The starting design is a 90-residue minibinder against the copper resistance protein NlpE from Bacteroidota. It lays its first strand alongside a target strand, with its opening loop and second helix resting nearby.

Target: MKKVFTLGFAIFLTSLTISSFSQSACVEYHVTKCKNPDSKGYSVAEASRSALLLKGQTSEFRFTIYQGKDYRITICGEDALGPYLQYQIVDWETNEVLYDNKDYNYTKEFEFTVLMSKTVRIVVTIPSDSEDPASKSISLRPKSTSMGCIGVLIEEMITPKKGF

Starting design: DRLLGPYQRIKLEVPRPASAPRSEAHLRALERAARREAREINRRSGARFTVRPSFRDEGKRYLVDVVLEGGPSRRDARELVARIVAIARA

Backbone model:
Amino acid sequence: MKKVFTLGFAIFLTSLTISSFSQSACVEYHVTKCKNPDSKGYSVAEASRSALLLKGQTSEFRFTIYQGKDYRITICGEDALGPYLQYQIVDWETNEVLYDNKDYNYTKEFEFTVLMSKTVRIVVTIPSDSEDPASKSISLRPKSTSMGCIGVLIEEMITPKKGF
Amino acid sequence: DRLLGPYQRIKLEVPRPASAPRSEAHLRALERAARREAREINRRSGARFTVRPSFRDEGKRYLVDVVLEGGPSRRDARELVARIVAIARA
């Protein structure tokens, strides 16, 4: 009787502990959540990032794109962050915005060929509740800031030769 | 802005009107309309890019694969995509 109750209680506590540990493990979120089943010859680049972010947070990292390669960049995030995840590809030296997925209805995936190697910033922005297009027309009550894992999956391949 | 190269591919999800036909002919008409919009943008801006649109009917939405060639400016690509979304939602 006592051993059965003690064993059952310990199992439940262990399960809760495991769940708490997994909340801090955004490290490989981009691999588990952003990856397209159709690899198309792409491989995951080490520049890929995962992070725990808040609504309203902007985060950025540096990335070098290389001539002779094609890239596929995918953004994904947990539902708590909402559907309007934004990222920009910004020229490191000129600050020119080269791509902004907001311009394309917040699409998640973008592929492009590189003509000239350059360093860029990947700038990730999660809209706050007041900046969310849906919330501006409906909700006016900021209570707490939601958080969740976000991934930026960067995939690369040698540019395929054009066939005829 | 040449630095992202002449080839770009953008995937869109666009709500499908319930009244829209569920036929292959309708998808081809949407694709022809998208190419017409790209020609109009080229004419107005003096650009020379091309678009290869592909529409797939997923019931409540279209999946639209937009391949851009000839390196459109960011402004022209933005405008084309906005017109494609408008065409798909009409």

Binder Y7 and R9 form backbone hydrogen bonds with target T113 and E111. Binder L4 and I10 cover a largely hydrophobic patch that includes target L98, Y104, F110 and F112, while the helix meets target D103 and Y104. All structures and outcomes here come from computational prediction, and none is measured.

What does S54R do on the binder's second strand?

Result: Predicted binding is essentially unchanged. Neither serine nor arginine keeps a lasting contact with the target, and the starting design stays.

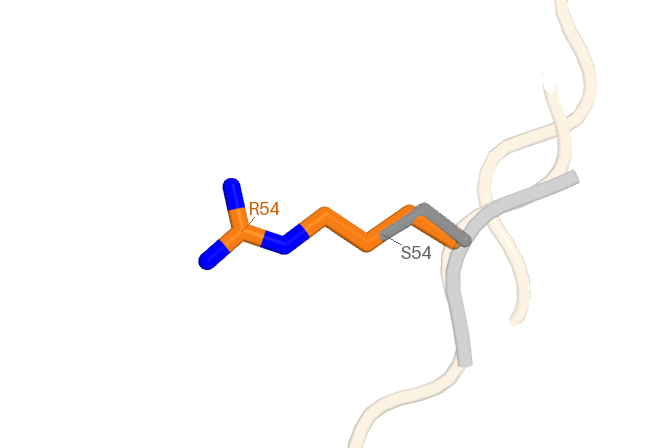
S54R, with the old side chain gray and the new one orange; target residues, blue in close-ups, are too distant to appear. In every panel, a dashed line is a polar contact in that particular model; some don't hold up in repeat predictions, and the text doesn't count them.

What happens with R9Q, in the binder's pairing strand?

Result: Predicted binding is reduced. Glutamine keeps the backbone pairing and replaces a like-charge encounter with target K40 by a hydrogen bond. However, it loses the salt bridge to target E111, which apparently matters more.

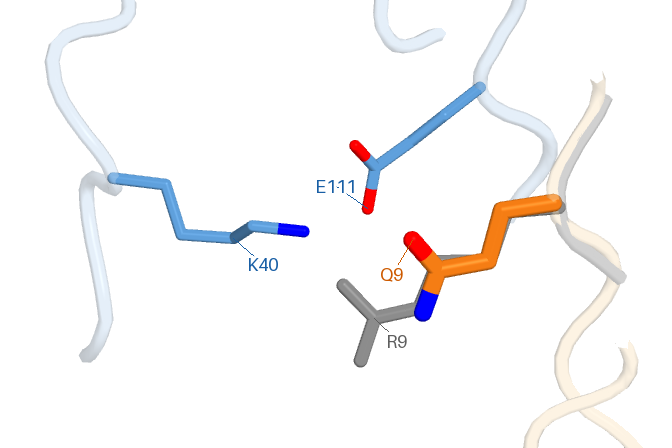
R9Q beside target K40 and E111.

How does K11R+R78K fare, swapping basic residues in the strand and helix?

Result: Predicted binding is improved, making this the best design so far. Binder R11 trades a salt bridge with target E109 for a backbone hydrogen bond, while K78 keeps the bridge to target D103. Binder R9 and E13 gain bridges to target E109 and K108, respectively, although R9 also nears the like-charged target R72. The strand may be better secured, but this variant cannot separate the two changes.

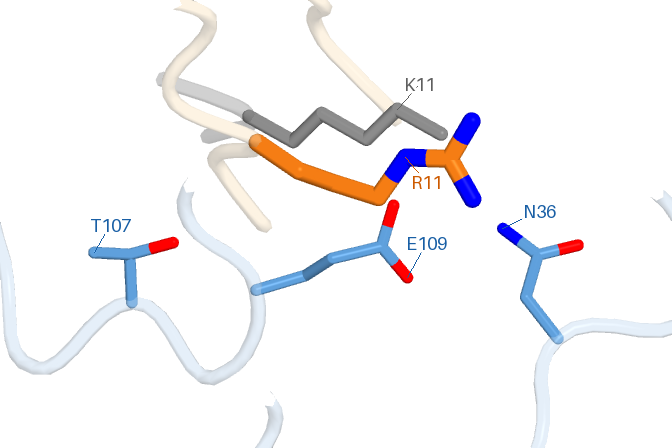
K11R with target N36, T107 and E109.

What about I10Y+L12R, both in the first strand?

Result: Predicted binding is sharply reduced, and the binder can no longer be placed reliably. Binder I10 lay against target Y104, T107 and F110, while L12 only grazed the surface. Added bulk or charge could be responsible, but there are no dependable new contacts to examine.

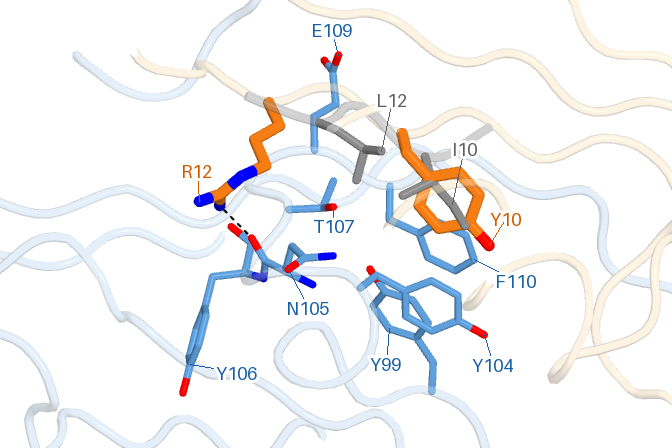
I10Y+L12R amid target residues including Y104, N105, T107 and F110.

How does the opening loop respond to P6I?

Result: The change reduces predicted binding. Proline rested against target T113 and L115, whereas isoleucine only brushes target L115 and F164. Proline's rigid ring may hold the loop in a shape that fits here.

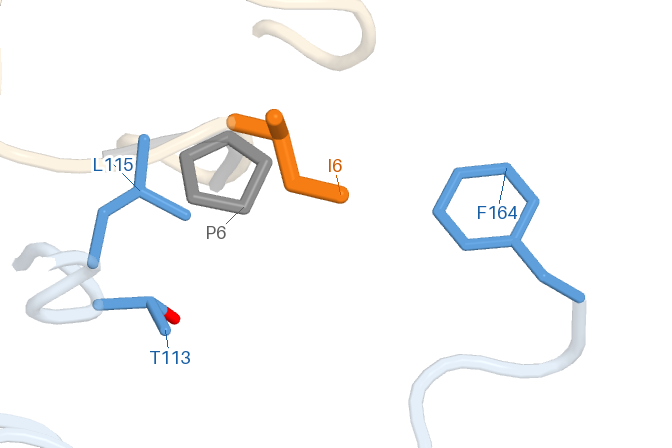
P6I near target T113, L115 and F164.

What follows from L4M+V81L, in the loop and helix?

Result: Predicted binding is greatly reduced. Binder M4 keeps leucine's contacts with target L98 and F112 and adds I89 and F110, while L81, like valine, meets target Y104. Binder G5 loses its backbone bond to target T113, but the contacts do not clearly explain so large a drop or show which change causes it.

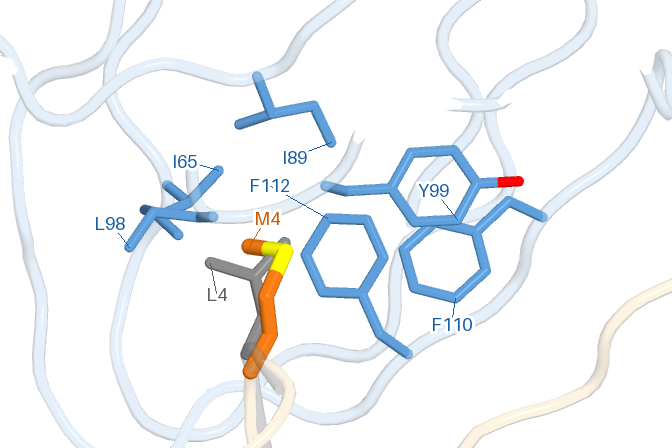
L4M among target residues including I89, L98, F110 and F112.

And I10M, in the middle of the pairing strand?

Result: This improves predicted binding, and M10 joins the best design so far. Methionine retains isoleucine's contacts with target Y104 and F110 but not T107. Its flexibility may suit the two aromatic rings. The bond from binder G5 to target T113 disappears here too, so losing it need not be costly.

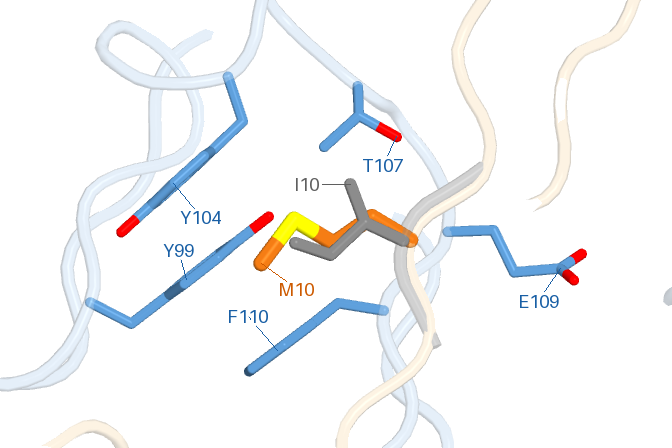
I10M with target residues including Y104, T107 and F110.

What does the strand make of R9N+V14E?

Result: Predicted binding is strongly reduced. Binder N9 hydrogen-bonds to target E111 but lacks arginine's salt bridges to E109 and E111. Binder E14 bonds to target N105, which valine hardly reached, while binder E13 loses its bond there. Lost charge pairing would fit R9Q, though either change may contribute.

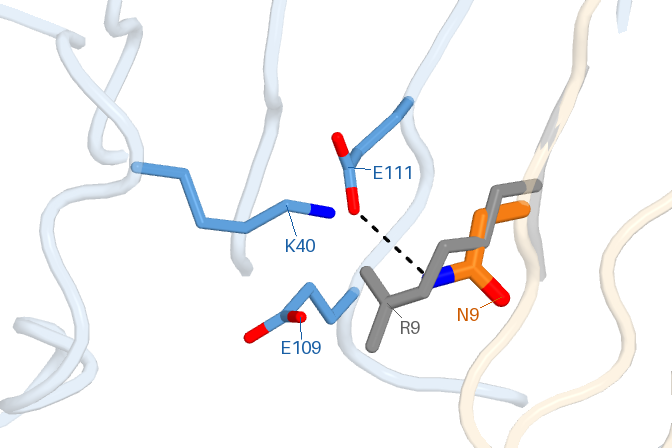
R9N beside target K40, E109 and E111.

What if R11K restores the strand's original lysine?

Result: The reversal reduces predicted binding. Lysine regains its salt bridge to target E109 but gives up the backbone bond to it, and the bridges from binder R9 to target E109 and binder E13 to target K108 vanish. Arginine at position 11 thus seems to help by supporting the surrounding network.

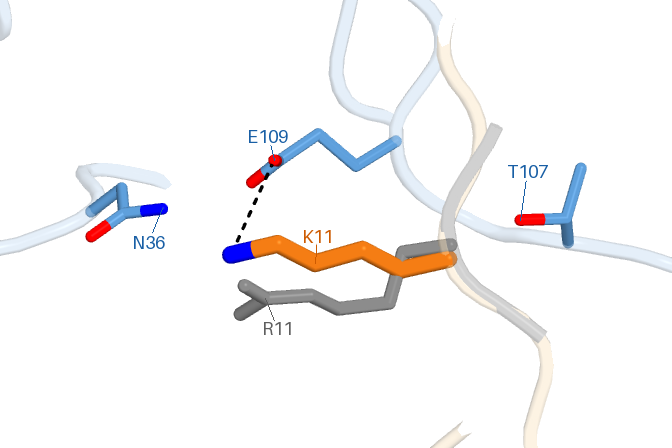
R11K with target N36, T107 and E109.

Where does P6H+R74W lead, with aromatic rings in the loop and helix?

Result: Predicted binding is severely reduced, with no trustworthy arrangement of the complex. Binder P6 had touched target L115, while R74 had lain against target V97 and L98, bonded to the V97 backbone and formed a salt bridge with D103. Losing either residue could matter.

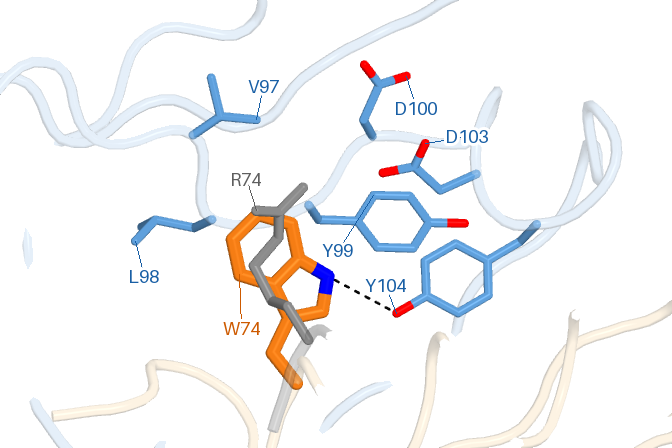
R74W near target residues including V97, L98 and D103.

What happens when G5L adds a side chain to the loop?

Result: Predicted binding is reduced. Glycine scarcely met target T113, whereas leucine reaches target F110, and binder A77 gains contact with target Y104. These added contacts do not explain the loss; perhaps the loop needs glycine's backbone freedom.

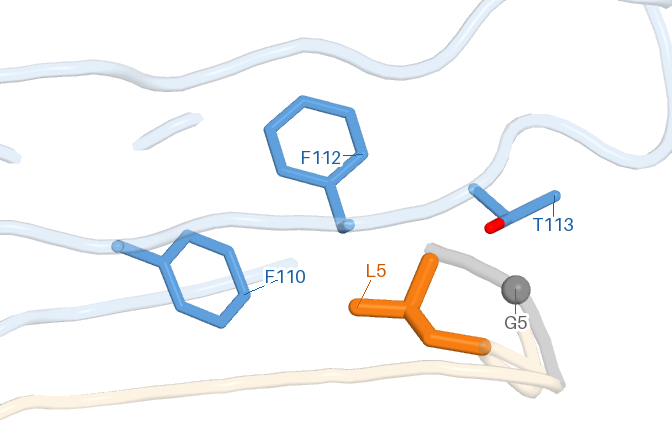
G5L beside target F110, F112 and T113.

What does reversing a strand charge with E13K do?

Result: It greatly reduces predicted binding. The backbone hydrogen bond to target N105 survives, but the salt bridge to target K108 is gone, and the two lysines probably repel. Binder R11 also loses its backbone bond to target E109.

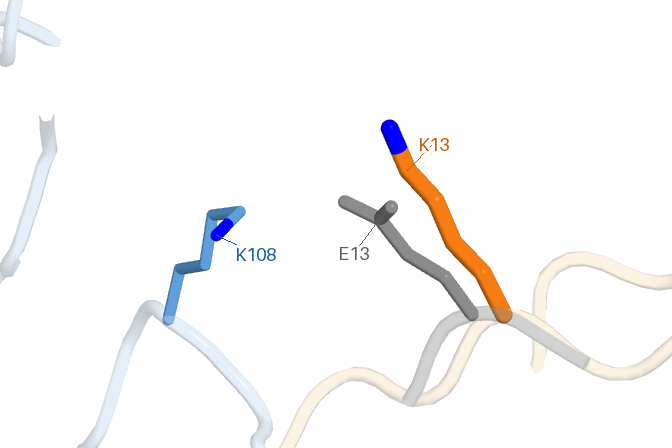
E13K next to target K108.

How does a polar side chain in the loop, G5N, compare with glycine?

Result: Predicted binding is much reduced. Asparagine only skims target F112 and T113, much as glycine skimmed T113, so contacts explain little. Since leucine also fares poorly, backbone shape or limited room is a plausible cause.

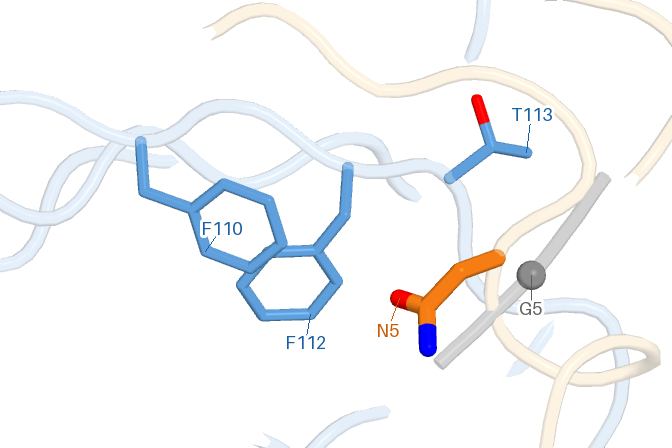
G5N beside target F110, F112 and T113.

What if R9A trims the strand's arginine to a methyl group?

Result: This variant has reduced predicted binding. Backbone pairing with target E111 persists, but the salt bridges to target E109 and E111 go, and new contacts from binder L3 to target I65 and K118 do not compensate. Again, positive charge appears useful here.

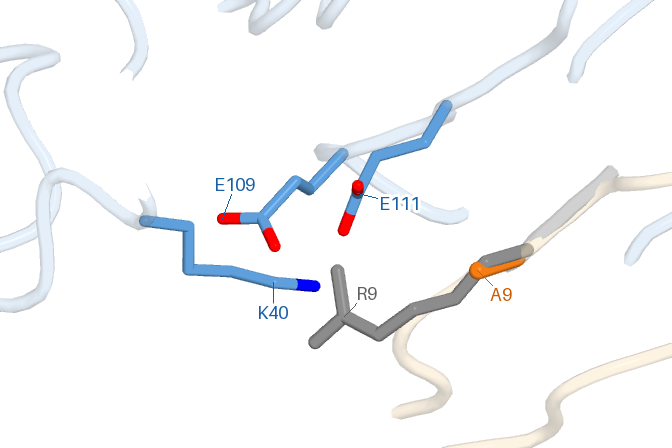
R9A with target K40, E109 and E111.

What comes of L4E, which puts an acid in the loop?

Result: Predicted binding is reduced. Leucine nestled among target I89, L98, F110 and F112, while glutamate leaves that patch and makes only glancing contact with target L115. The cost of burying a charge is the likely reason.

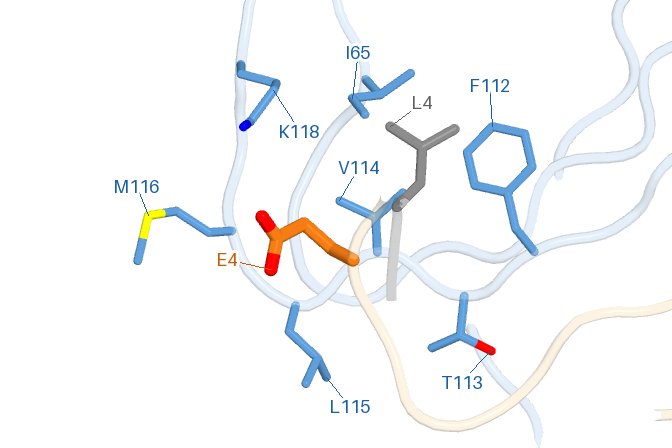
L4E near target residues including F112, T113 and L115.

And Q8A, which shortens a side chain in the pairing strand?

Result: Predicted binding is improved, and the change is kept. Alanine holds glutamine's contact with target F110 but not F112, while binder L3 and A77 now settle against target Y104. Removing a longer polar side chain may let the hydrophobic surfaces fit together more closely.

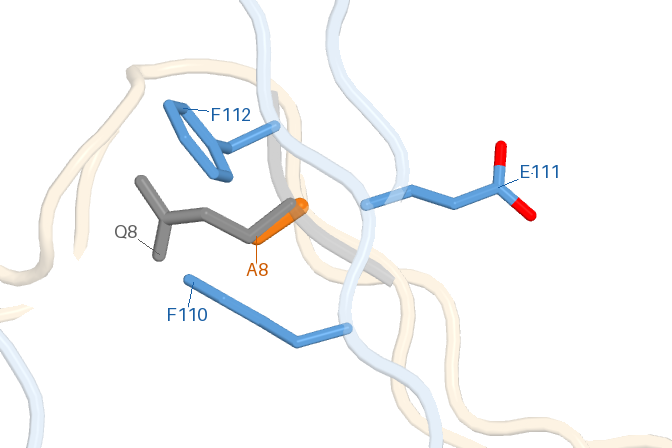
Q8A with target F110, E111 and F112.

The best design overall carries Q8A+M10 and the two basic swaps, in full Q8A+I10M+K11R+R78K. Its predicted binding is greatly improved over the start, and its interface is modelled with confidence.

Final design: DRLLGPYARMRLEVPRPASAPRSEAHLRALERAARREAREINRRSGARFTVRPSFRDEGKRYLVDVVLEGGPSRRDAKELVARIVAIARA

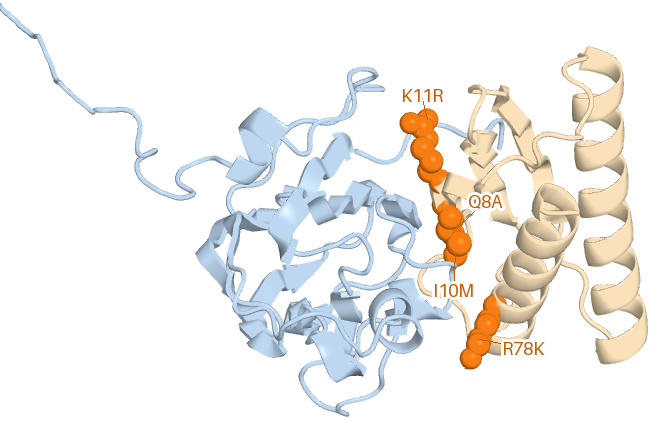
The whole final complex, with the target pale blue, the binder pale orange and side chains that differ from the start as orange spheres.

So what does this target want from a binder? The predictions favor a strand whose backbone, at binder positions 7, 9, 11 and 13, bonds along the target from T113 to N105. Complementary charges reinforce it: arginine at 9 for target E109 and E111, glutamate at 13 for target K108, and arginine rather than lysine at 11.

Over target L98, Y104, F110 and F112, they favor a nonpolar binder surface, with leucine at 4, small alanine at 8 and flexible methionine at 10. The loop does best with G5 and P6. The helix offers A77 and V81 to target Y104, and basic R74 and K78 to target E96 and D103, though none of these is tested alone.

The predictions disfavor neutralizing binder position 9, reversing the charge at 13, putting an acid at 4, or replacing the loop's glycine or proline. Bulkier residues at 10, 12, 74 and 81 also warrant caution, although that evidence comes only from paired changes.